The target is a zinicin-like metallopeptidase from Pirellulales: MSVSLIVTKSIDRDYNETGDSISDADWIAFIESDSALALRTEPFEATAPDGGVIRMSVPPGQSEMALNDGTRIPFLALSRGELSMRYHPDMEDVSNLVRQKVAQIAHHFNALITSDAGDEFLEW

The starting nanobody, numbered sequentially along its chain: QVQLVESGGGLVQAGDSLRLSCAASGRTSDIYVVAWFRQAPGKEREFVAAILLDWDATYYADSVRGRFTISKDNAKNTVNLRMNSLKSEDTAIYYCAASDRPGDSFSLMDSGYAYWGQGTQVTVSS

Folding the sequences together gives this model.
């Protein structure tokens, strides 16, 4: 249904074992240093059968990225020492701004880029 | 246009686990929310669980929270519903539904979803 893009410090993506992870504190510090990025604070909302609104909290570590036109899009989320977001085919273009930001982040953390549709690492 | 096909239904005993899958084909990049609904005989179709694909955020009806898990399986290009600790009350036709409305919200009502599968029967015997 959708492919995830993953930034990881673990070559085998071991769920339980590595000291090779991206920490919550380092992720937050990176977001705070980059004016295009912010942590998401707005809750997710659902329309209930009675016409009311149900709100659910945003998981910690979920970010948004501002595009040049001022729109904000879902961006990398931290979970279990790895960053992930939905993969979009537009990211295959080297001029794509989201691709460029992901590459910058991977280089900053000495991390690798992959997807959960295959085992291959991306050279971005 | 998007087509949805459910699979994995069957007859099980109370306490068993079962895994449903929803496979999507067509323009799946247009899908932002996937939800499971179910309908027992003589009852209205009710919300079970949803996942917001761009946010990987999930929500569950109270009756299934803690027993059911909705997740993506990108290797198989599916959205799955793992159902643990099944009860006779879980007997129903289970439907996969999808929304093509972009955003960070979803609906607990079937009217919020544009695409529907044909359903898969789950029967839980005591």
């Amino acid at each position: 249904m959708s492919v995830s893009l993953i930034v990881t410090k673990s070559i085998d993506r071991d769920y339980n074992e590595t000291g090779d992870s991206i920490s919550d504190a380092d992720w937050i510090a990176f977001i705070e240093s980059d004016s295009a990025l912010a942590l998401r604070t707005e809750p997710f909302e659902a329309t209930a059968p009675d016409g009311g609104v149900i709100r659910m909290s945003v998981p910690p570590g979920q970010s948004e990225m501002a595009l040049n036109d001022g729109t904000r899009i879902p961006f990398l989320a931290l979970s279990r020492g790895e960053l992930s977001m939905r993969y979009h085919p537009d990211m295959e273009d080297v001029s794509n701004l989201v691709r460029q930001k992901v590459a910058q982040i991977a280089h900053h953390f000495n991390a690798l880029i992959t997807s959960d549709a295959g085992d291959e690492f991306l050279e971005w | 246009q998007v087509q949805l096909v459910e699979s994995g239904g069957g007859l099980v005993q109370a306490g068993d686990s079962l895994r449903l899958s929803c496979a999507a084909s067509g323009r799946t990049s247009d899908i932002y929310v996937v939800a499971w609904f179910r309908q027992a005989p003589g009852k209205e179709r009710e919300f079970v669980a949803a996942i917001l694909l761009d946010w990987d955020a999930t929500y569950y009806a109270d009756s299934v929270r803690g027993r059911f898990t909705i997740s993506k399986d990108n290797a198989k290009n599916t959205v799955n519903l793992r159902m643990n600790s099944l009860k006779s009350e879980d007997t129903a036709i289970y439907y996969c539904a999808a929304s093509d409305r972009p955003g960070d919200s979803f609906s607990l009502m079937d009217s919020g979803y544009a695409y529907w599968g044909q359903g898969t029967q789950v029967t839980v015997s005591s």

All structures and verdicts on binding here come from computation, and none from experiment.

## Mutant 1

Q: What does V33T+D56N+F106V, with a mutation in each of the nanobody's CDR loops, do?

A: Predicted binding is improved, and all three mutations are kept. The pose shifts. Where binder Asp56 had no steady partner, neutral Asn56 rests against target Pro59 and hydrogen-bonds to Gln62. Binder Val106 gives up phenylalanine's backbone bonds to target Glu45 and Thr47 and settles on hydrophobic Ile54 and Met56. Binder Thr33 makes no lasting contact, and no single mutation can take the credit.

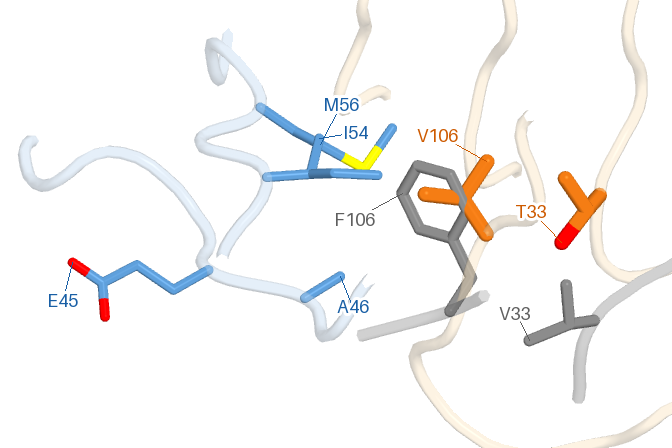
F106V and V33T with target Glu45, Ala46, Ile54 and Met56; old side chains are gray, new ones orange and target residues blue. In every panel, a dashed line is a polar contact in that particular model; the text goes by what most predictions agree on, which may be fewer bonds.

## Mutant 2

Q: What happens when Y59F removes a hydroxyl from CDR2?

A: Predicted affinity is much lower. Binder Tyr59 lies against target Ile54 and Met56, whereas phenylalanine leaves Ile54 for Phe44, Glu45 and Ala46 as the pose shifts. The hydroxyl may help position the ring.

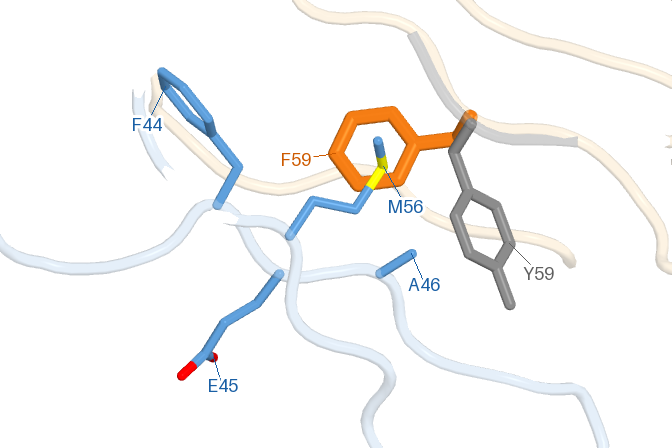
Y59F with target Phe44, Glu45, Ala46 and Met56, the old binder laid onto the new pose.

## Mutant 3

Q: How does D104T, which removes a charge from CDR3, fare?

A: It is far inferior by the score. Binder Thr104 keeps contact with target Phe44 and adds Arg40 and a backbone bond to Glu45. Meanwhile, CDR1 contacts rearrange and binder Tyr32 leaves target Arg86, which may outweigh those gains.

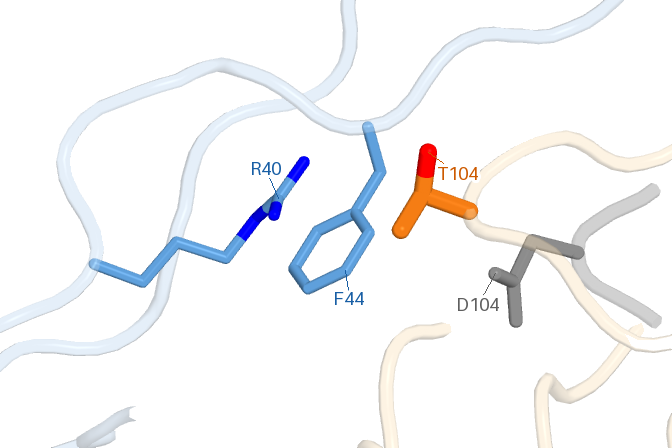
D104T beside target Arg40 and Phe44.

## Mutant 4

Q: What about the larger side chains of V34R+A57V+D104R?

A: Predicted binding is sharply reduced, and no reliable pose emerges. Binder Val34, Ala57 and Asp104 normally meet target Met1, Met56 and Phe44, respectively. Bulky, charged arginines may suit these nonpolar partners poorly.

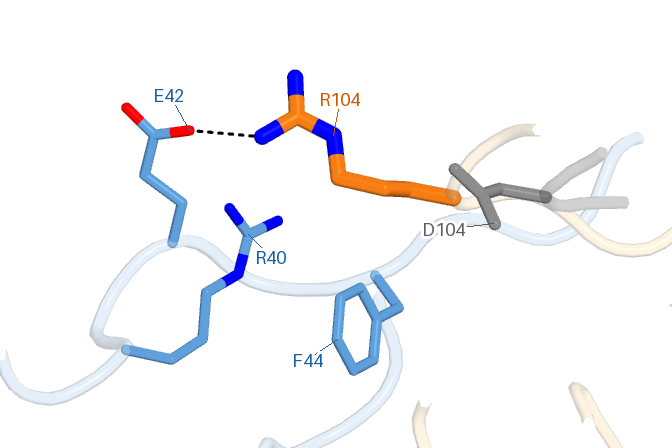
D104R with target Arg40, Glu42 and Phe44.

## Mutant 5

Q: What does Y32G do in CDR1?

A: The predicted effect is negative. Binder Tyr32 leans on target Arg86, which glycine hardly reaches. An aromatic ring makes a good partner for arginine's flat, charged end, so its removal probably contributes.

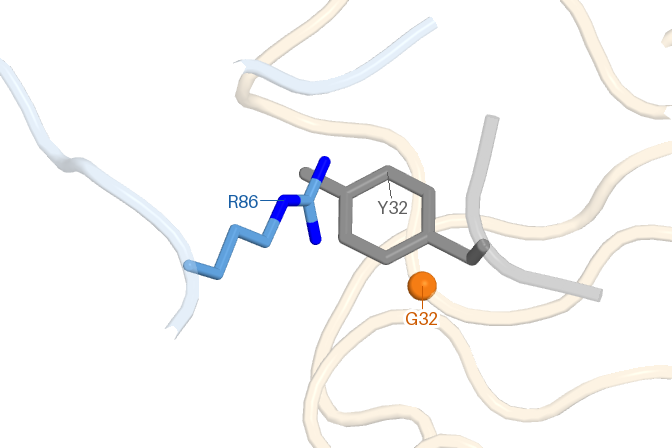
Y32G beside target Arg86.

## Mutant 6

Q: How does R101N+P102D, which makes CDR3 more negative, compare?

A: Predicted affinity is higher, making this the best design so far. Neither position steadily touches the target before or after, so contacts do not explain the gain. Loop shape or overall charge could be involved.

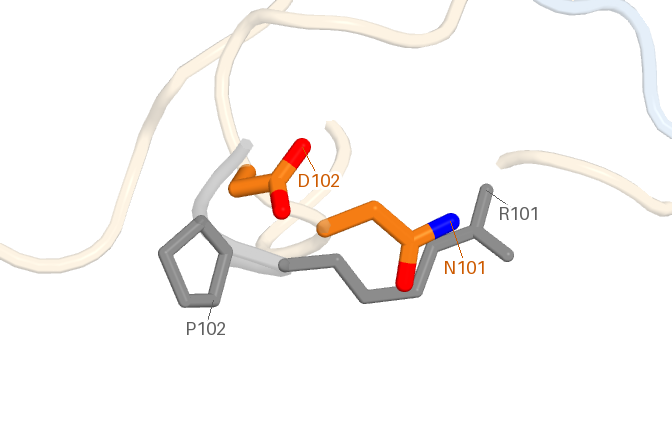
R101N+P102D, with no target residue close enough to draw.

## Mutant 7

Q: What follows when S107H puts a ring into CDR3?

A: The predicted effect is strongly negative. Binder Ser107 sits against target Pro49, but histidine only grazes Thr47. The pose shifts and binder Asn56 loses target Pro59 and Gln62, suggesting that the larger side chain fits poorly.

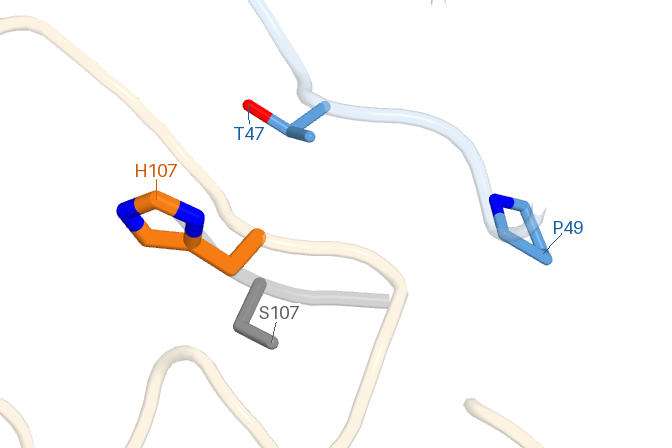
S107H with target Thr47 and Pro49.

## Mutant 8

Q: What comes of changing three aromatics with Y32F+W55I+Y59E?

A: Predicted binding is greatly reduced. Binder Trp55 spans target Arg40, Phe44, Glu64, Ile73 and Pro74, while isoleucine reaches only Phe44, Gln62 and Pro74. Binder Glu59 puts a charge against hydrophobic target Ile54 and Met56. Either could be costly, whereas binder Phe32 still meets target Arg86.

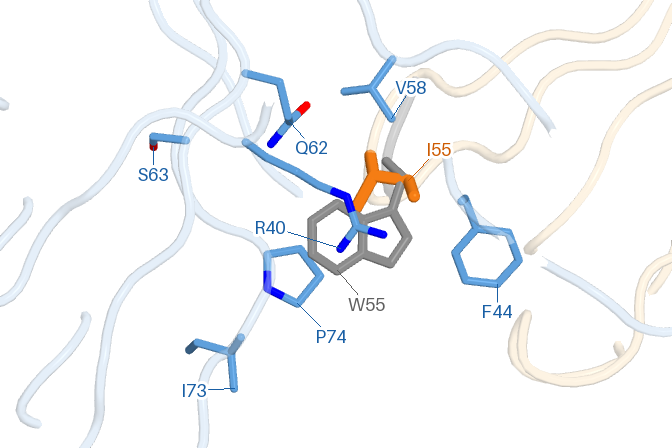
W55I with target residues including Arg40, Phe44, Gln62, Ile73 and Pro74.

## Mutant 9

Q: How does L53R, a positive charge in CDR2, play out?

A: By the score, it is far inferior. Binder Arg53 keeps leucine's contact with target Met1 and adds hydrogen bonds to Ser2, but comes close to target Arg86. Repulsion may outweigh the new bonds, and binder Asn77 also loses its backbone pairing with target Met1.

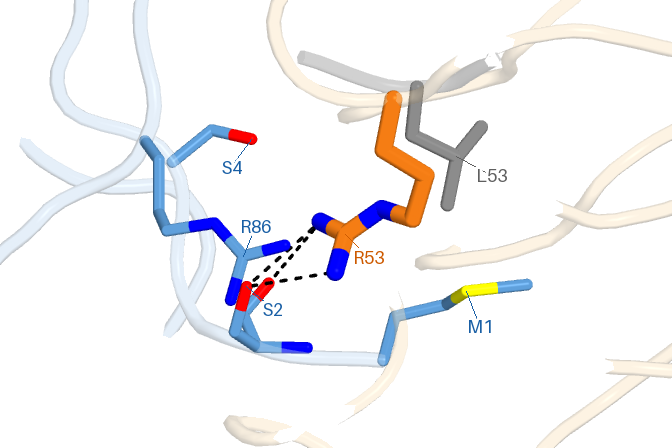
L53R with target Met1, Ser2, Ser4 and Arg86.

## Mutant 10

Q: What does W55Y+V106F do?

A: Predicted affinity is much lower. Binder Tyr55 retains target Phe44 and Pro74 but misses Arg40, Glu64 and Ile73. Restoring binder Phe106 loses the contact with target Ala46 and the backbone bond to Thr47 that valine now makes. Both changes may contribute.

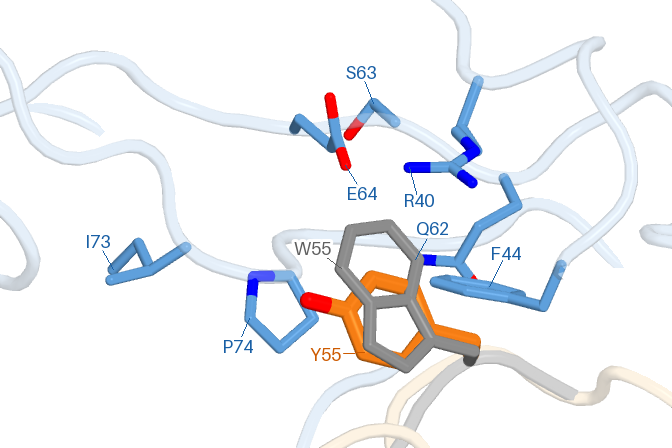
W55Y with target residues including Arg40, Phe44, Glu64, Ile73 and Pro74.

## Mutant 11

Q: What if Y32G+T58A trims both CDR1 and CDR2?

A: Predicted binding is reduced. Binder Ala58 preserves the backbone pairing with target Ser57, which needs no threonine side chain. Binder Gly32 again scarcely reaches target Arg86 and, given its earlier result alone, is the likelier cause.

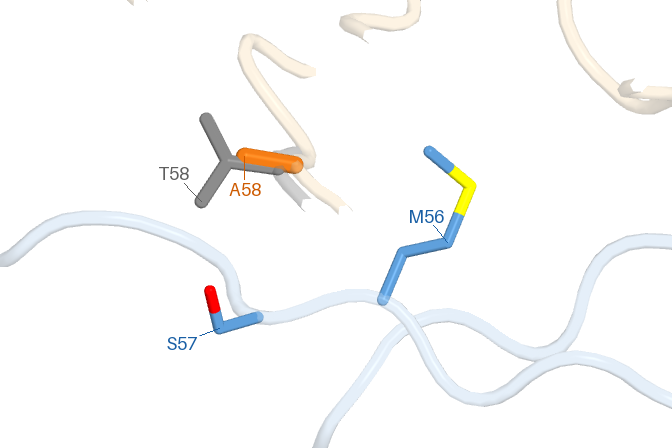
T58A beside target Met56 and Ser57.

## Mutant 12

Q: How does S29D+T58R+L108Y fare?

A: The predicted effect is strongly negative, and the binder cannot be placed with confidence. Beforehand, binder Ser29 and Thr58 bond through their backbones to target Arg86 and Ser57, and binder Leu108 touches target Ile54. Without a dependable pose, the cause stays open.

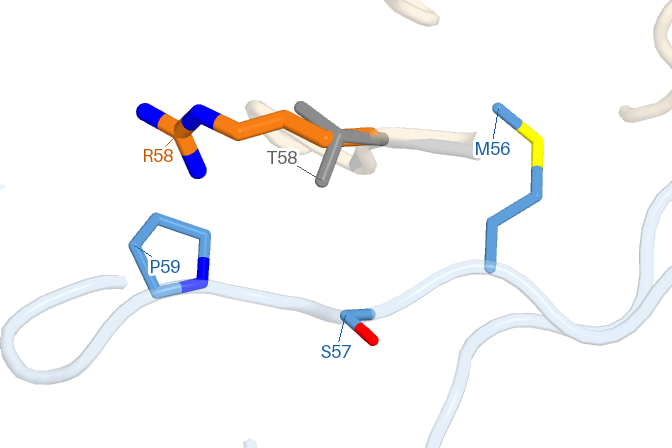
T58R with target Met56, Ser57 and Pro59, the mutant laid onto the earlier design's pose.

## Mutant 13

Q: What is the effect of Y32K+S105T+M109Y?

A: This mutant is inferior by the score. In a shifted pose, binder Thr105 reaches target Glu45, and binder Tyr109 newly covers target Thr47, Ala48 and Pro49. However, binder Lys32 largely loses target Arg86 and shares its charge, perhaps offsetting those additions.

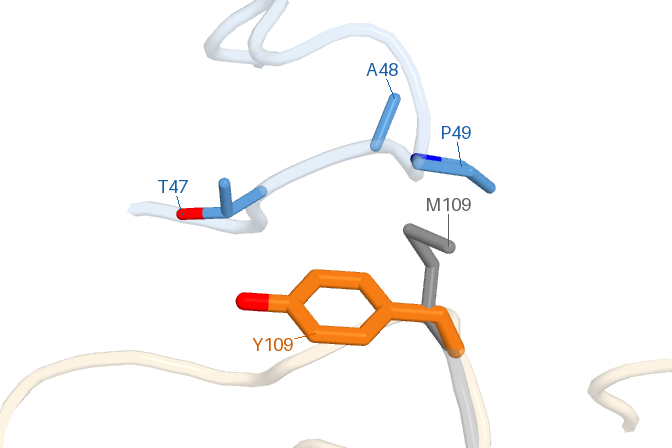
M109Y with target Thr47, Ala48 and Pro49, the old binder laid onto the new pose.

## Mutant 14

Q: What does D104T do on the best design so far?

A: Predicted binding is improved, and the mutation is kept. Like the aspartate it replaces, binder Thr104 touches target Phe44 and pairs backbones with Thr47, so contacts do not explain the gain. The same mutation was far inferior before R101N+P102D, so its effect depends on its neighbors. Perhaps binder Asp102 makes a second nearby negative charge less useful.

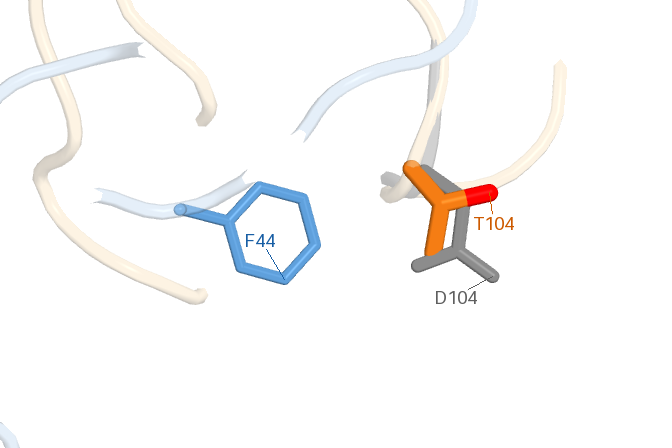
D104T beside target Phe44.

## Mutant 15

Q: What happens when A50V+N56G+A57L reshapes CDR2?

A: Predicted affinity is far lower. Binder Leu57 extends beyond target Met56 to Phe44 and Val58, while binder position 50 still only brushes Met56. Binder Gly56 loses the hydrogen bond to target Gln62, and backbone bonds from binder Thr58 and Thr104 disappear. The extra hydrophobic contact apparently cannot compensate.

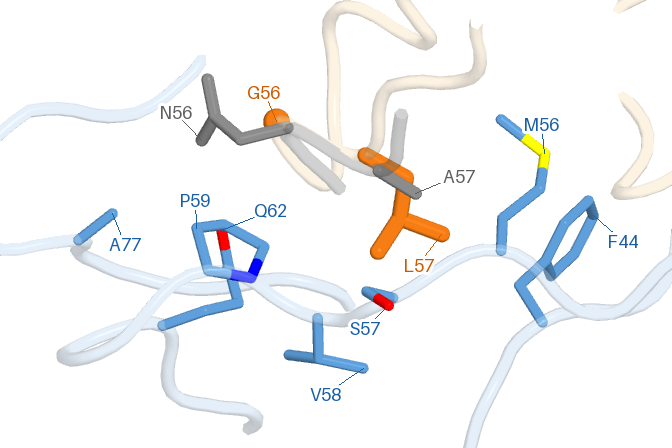
A57L and N56G with target residues including Phe44, Met56, Val58, Pro59 and Gln62.

## Mutant 16

Q: How does W55H+G103F compare?

A: Predicted binding is greatly reduced. Binder His55 keeps target Phe44 and hydrogen-bonds to Gln62, while binder Phe103 takes over tryptophan's contacts with target Ile73 and Pro74. The pose shifts and binder Asn56 loses its partners. The two rings seem a poor substitute for one tryptophan.

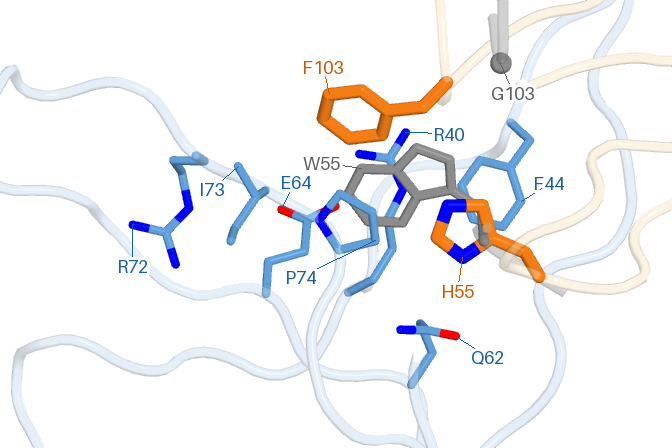
W55H+G103F with target residues including Phe44, Gln62, Ile73 and Pro74.

## Mutant 17

Q: What does S29K+Y32H do in CDR1?

A: It is far inferior by the score. Binder Lys29 keeps the backbone bond to target Arg86, and binder His32 hydrogen-bonds to that arginine in place of tyrosine's packing. The lost packing, lysine's positive charge or a broken backbone bond between binder Thr104 and target Thr47 could each contribute.

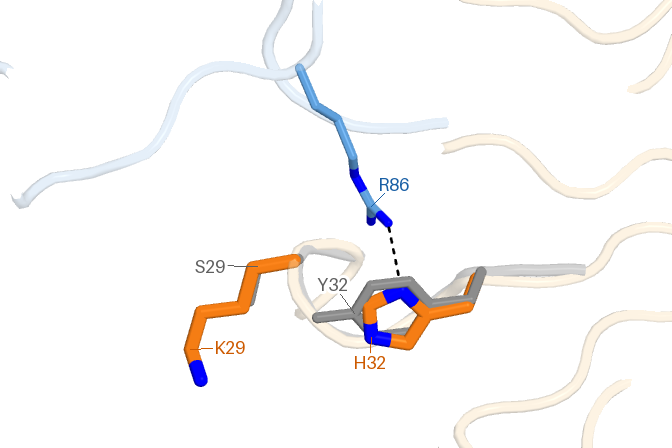
S29K+Y32H beside target Arg86.

## What this target wants

The best design overall carries V33T+D56N+R101N+P102D+D104T+F106V. Its predicted affinity is much higher than the starting design's, and its interface is modelled with confidence.

Final sequence: QVQLVESGGGLVQAGDSLRLSCAASGRTSDIYTVAWFRQAPGKEREFVAAILLDWNATYYADSVRGRFTISKDNAKNTVNLRMNSLKSEDTAIYYCAASDNDGTSVSLMDSGYAYWGQGTQVTVSS

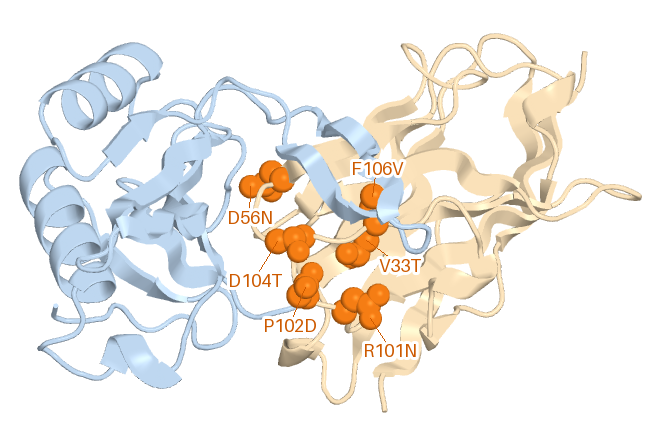
The final complex, with the target pale blue, the binder pale orange and side chains that differ from the start as orange spheres.

The predictions favor three aromatics on the binder: Trp55 across the target patch around Phe44 and Pro74, Tyr59 with its hydroxyl intact on target Ile54 and Met56, and Tyr32 against target Arg86. That arginine also forms a salt bridge with binder Asp54, while target Met1 nestles among binder Ala24, Val34, Asn77 and Val79.

Elsewhere they favor compact binder side chains: polar Asn56 by target Gln62, hydrophobic Val106 on target Ile54 and Met56, and small Ser107 by target Pro49, although the first two were never changed alone. Binder Thr104 is favored only with Asn101 and Asp102 in place. Backbone bonds to target Thr47 and Ser57 complete the fit.

The predictions argue against stripping or shrinking the aromatics, placing positive charge near target Arg86 and adding bulk at binder position 107. New contacts that come at the expense of established ones often accompany lower predicted affinity.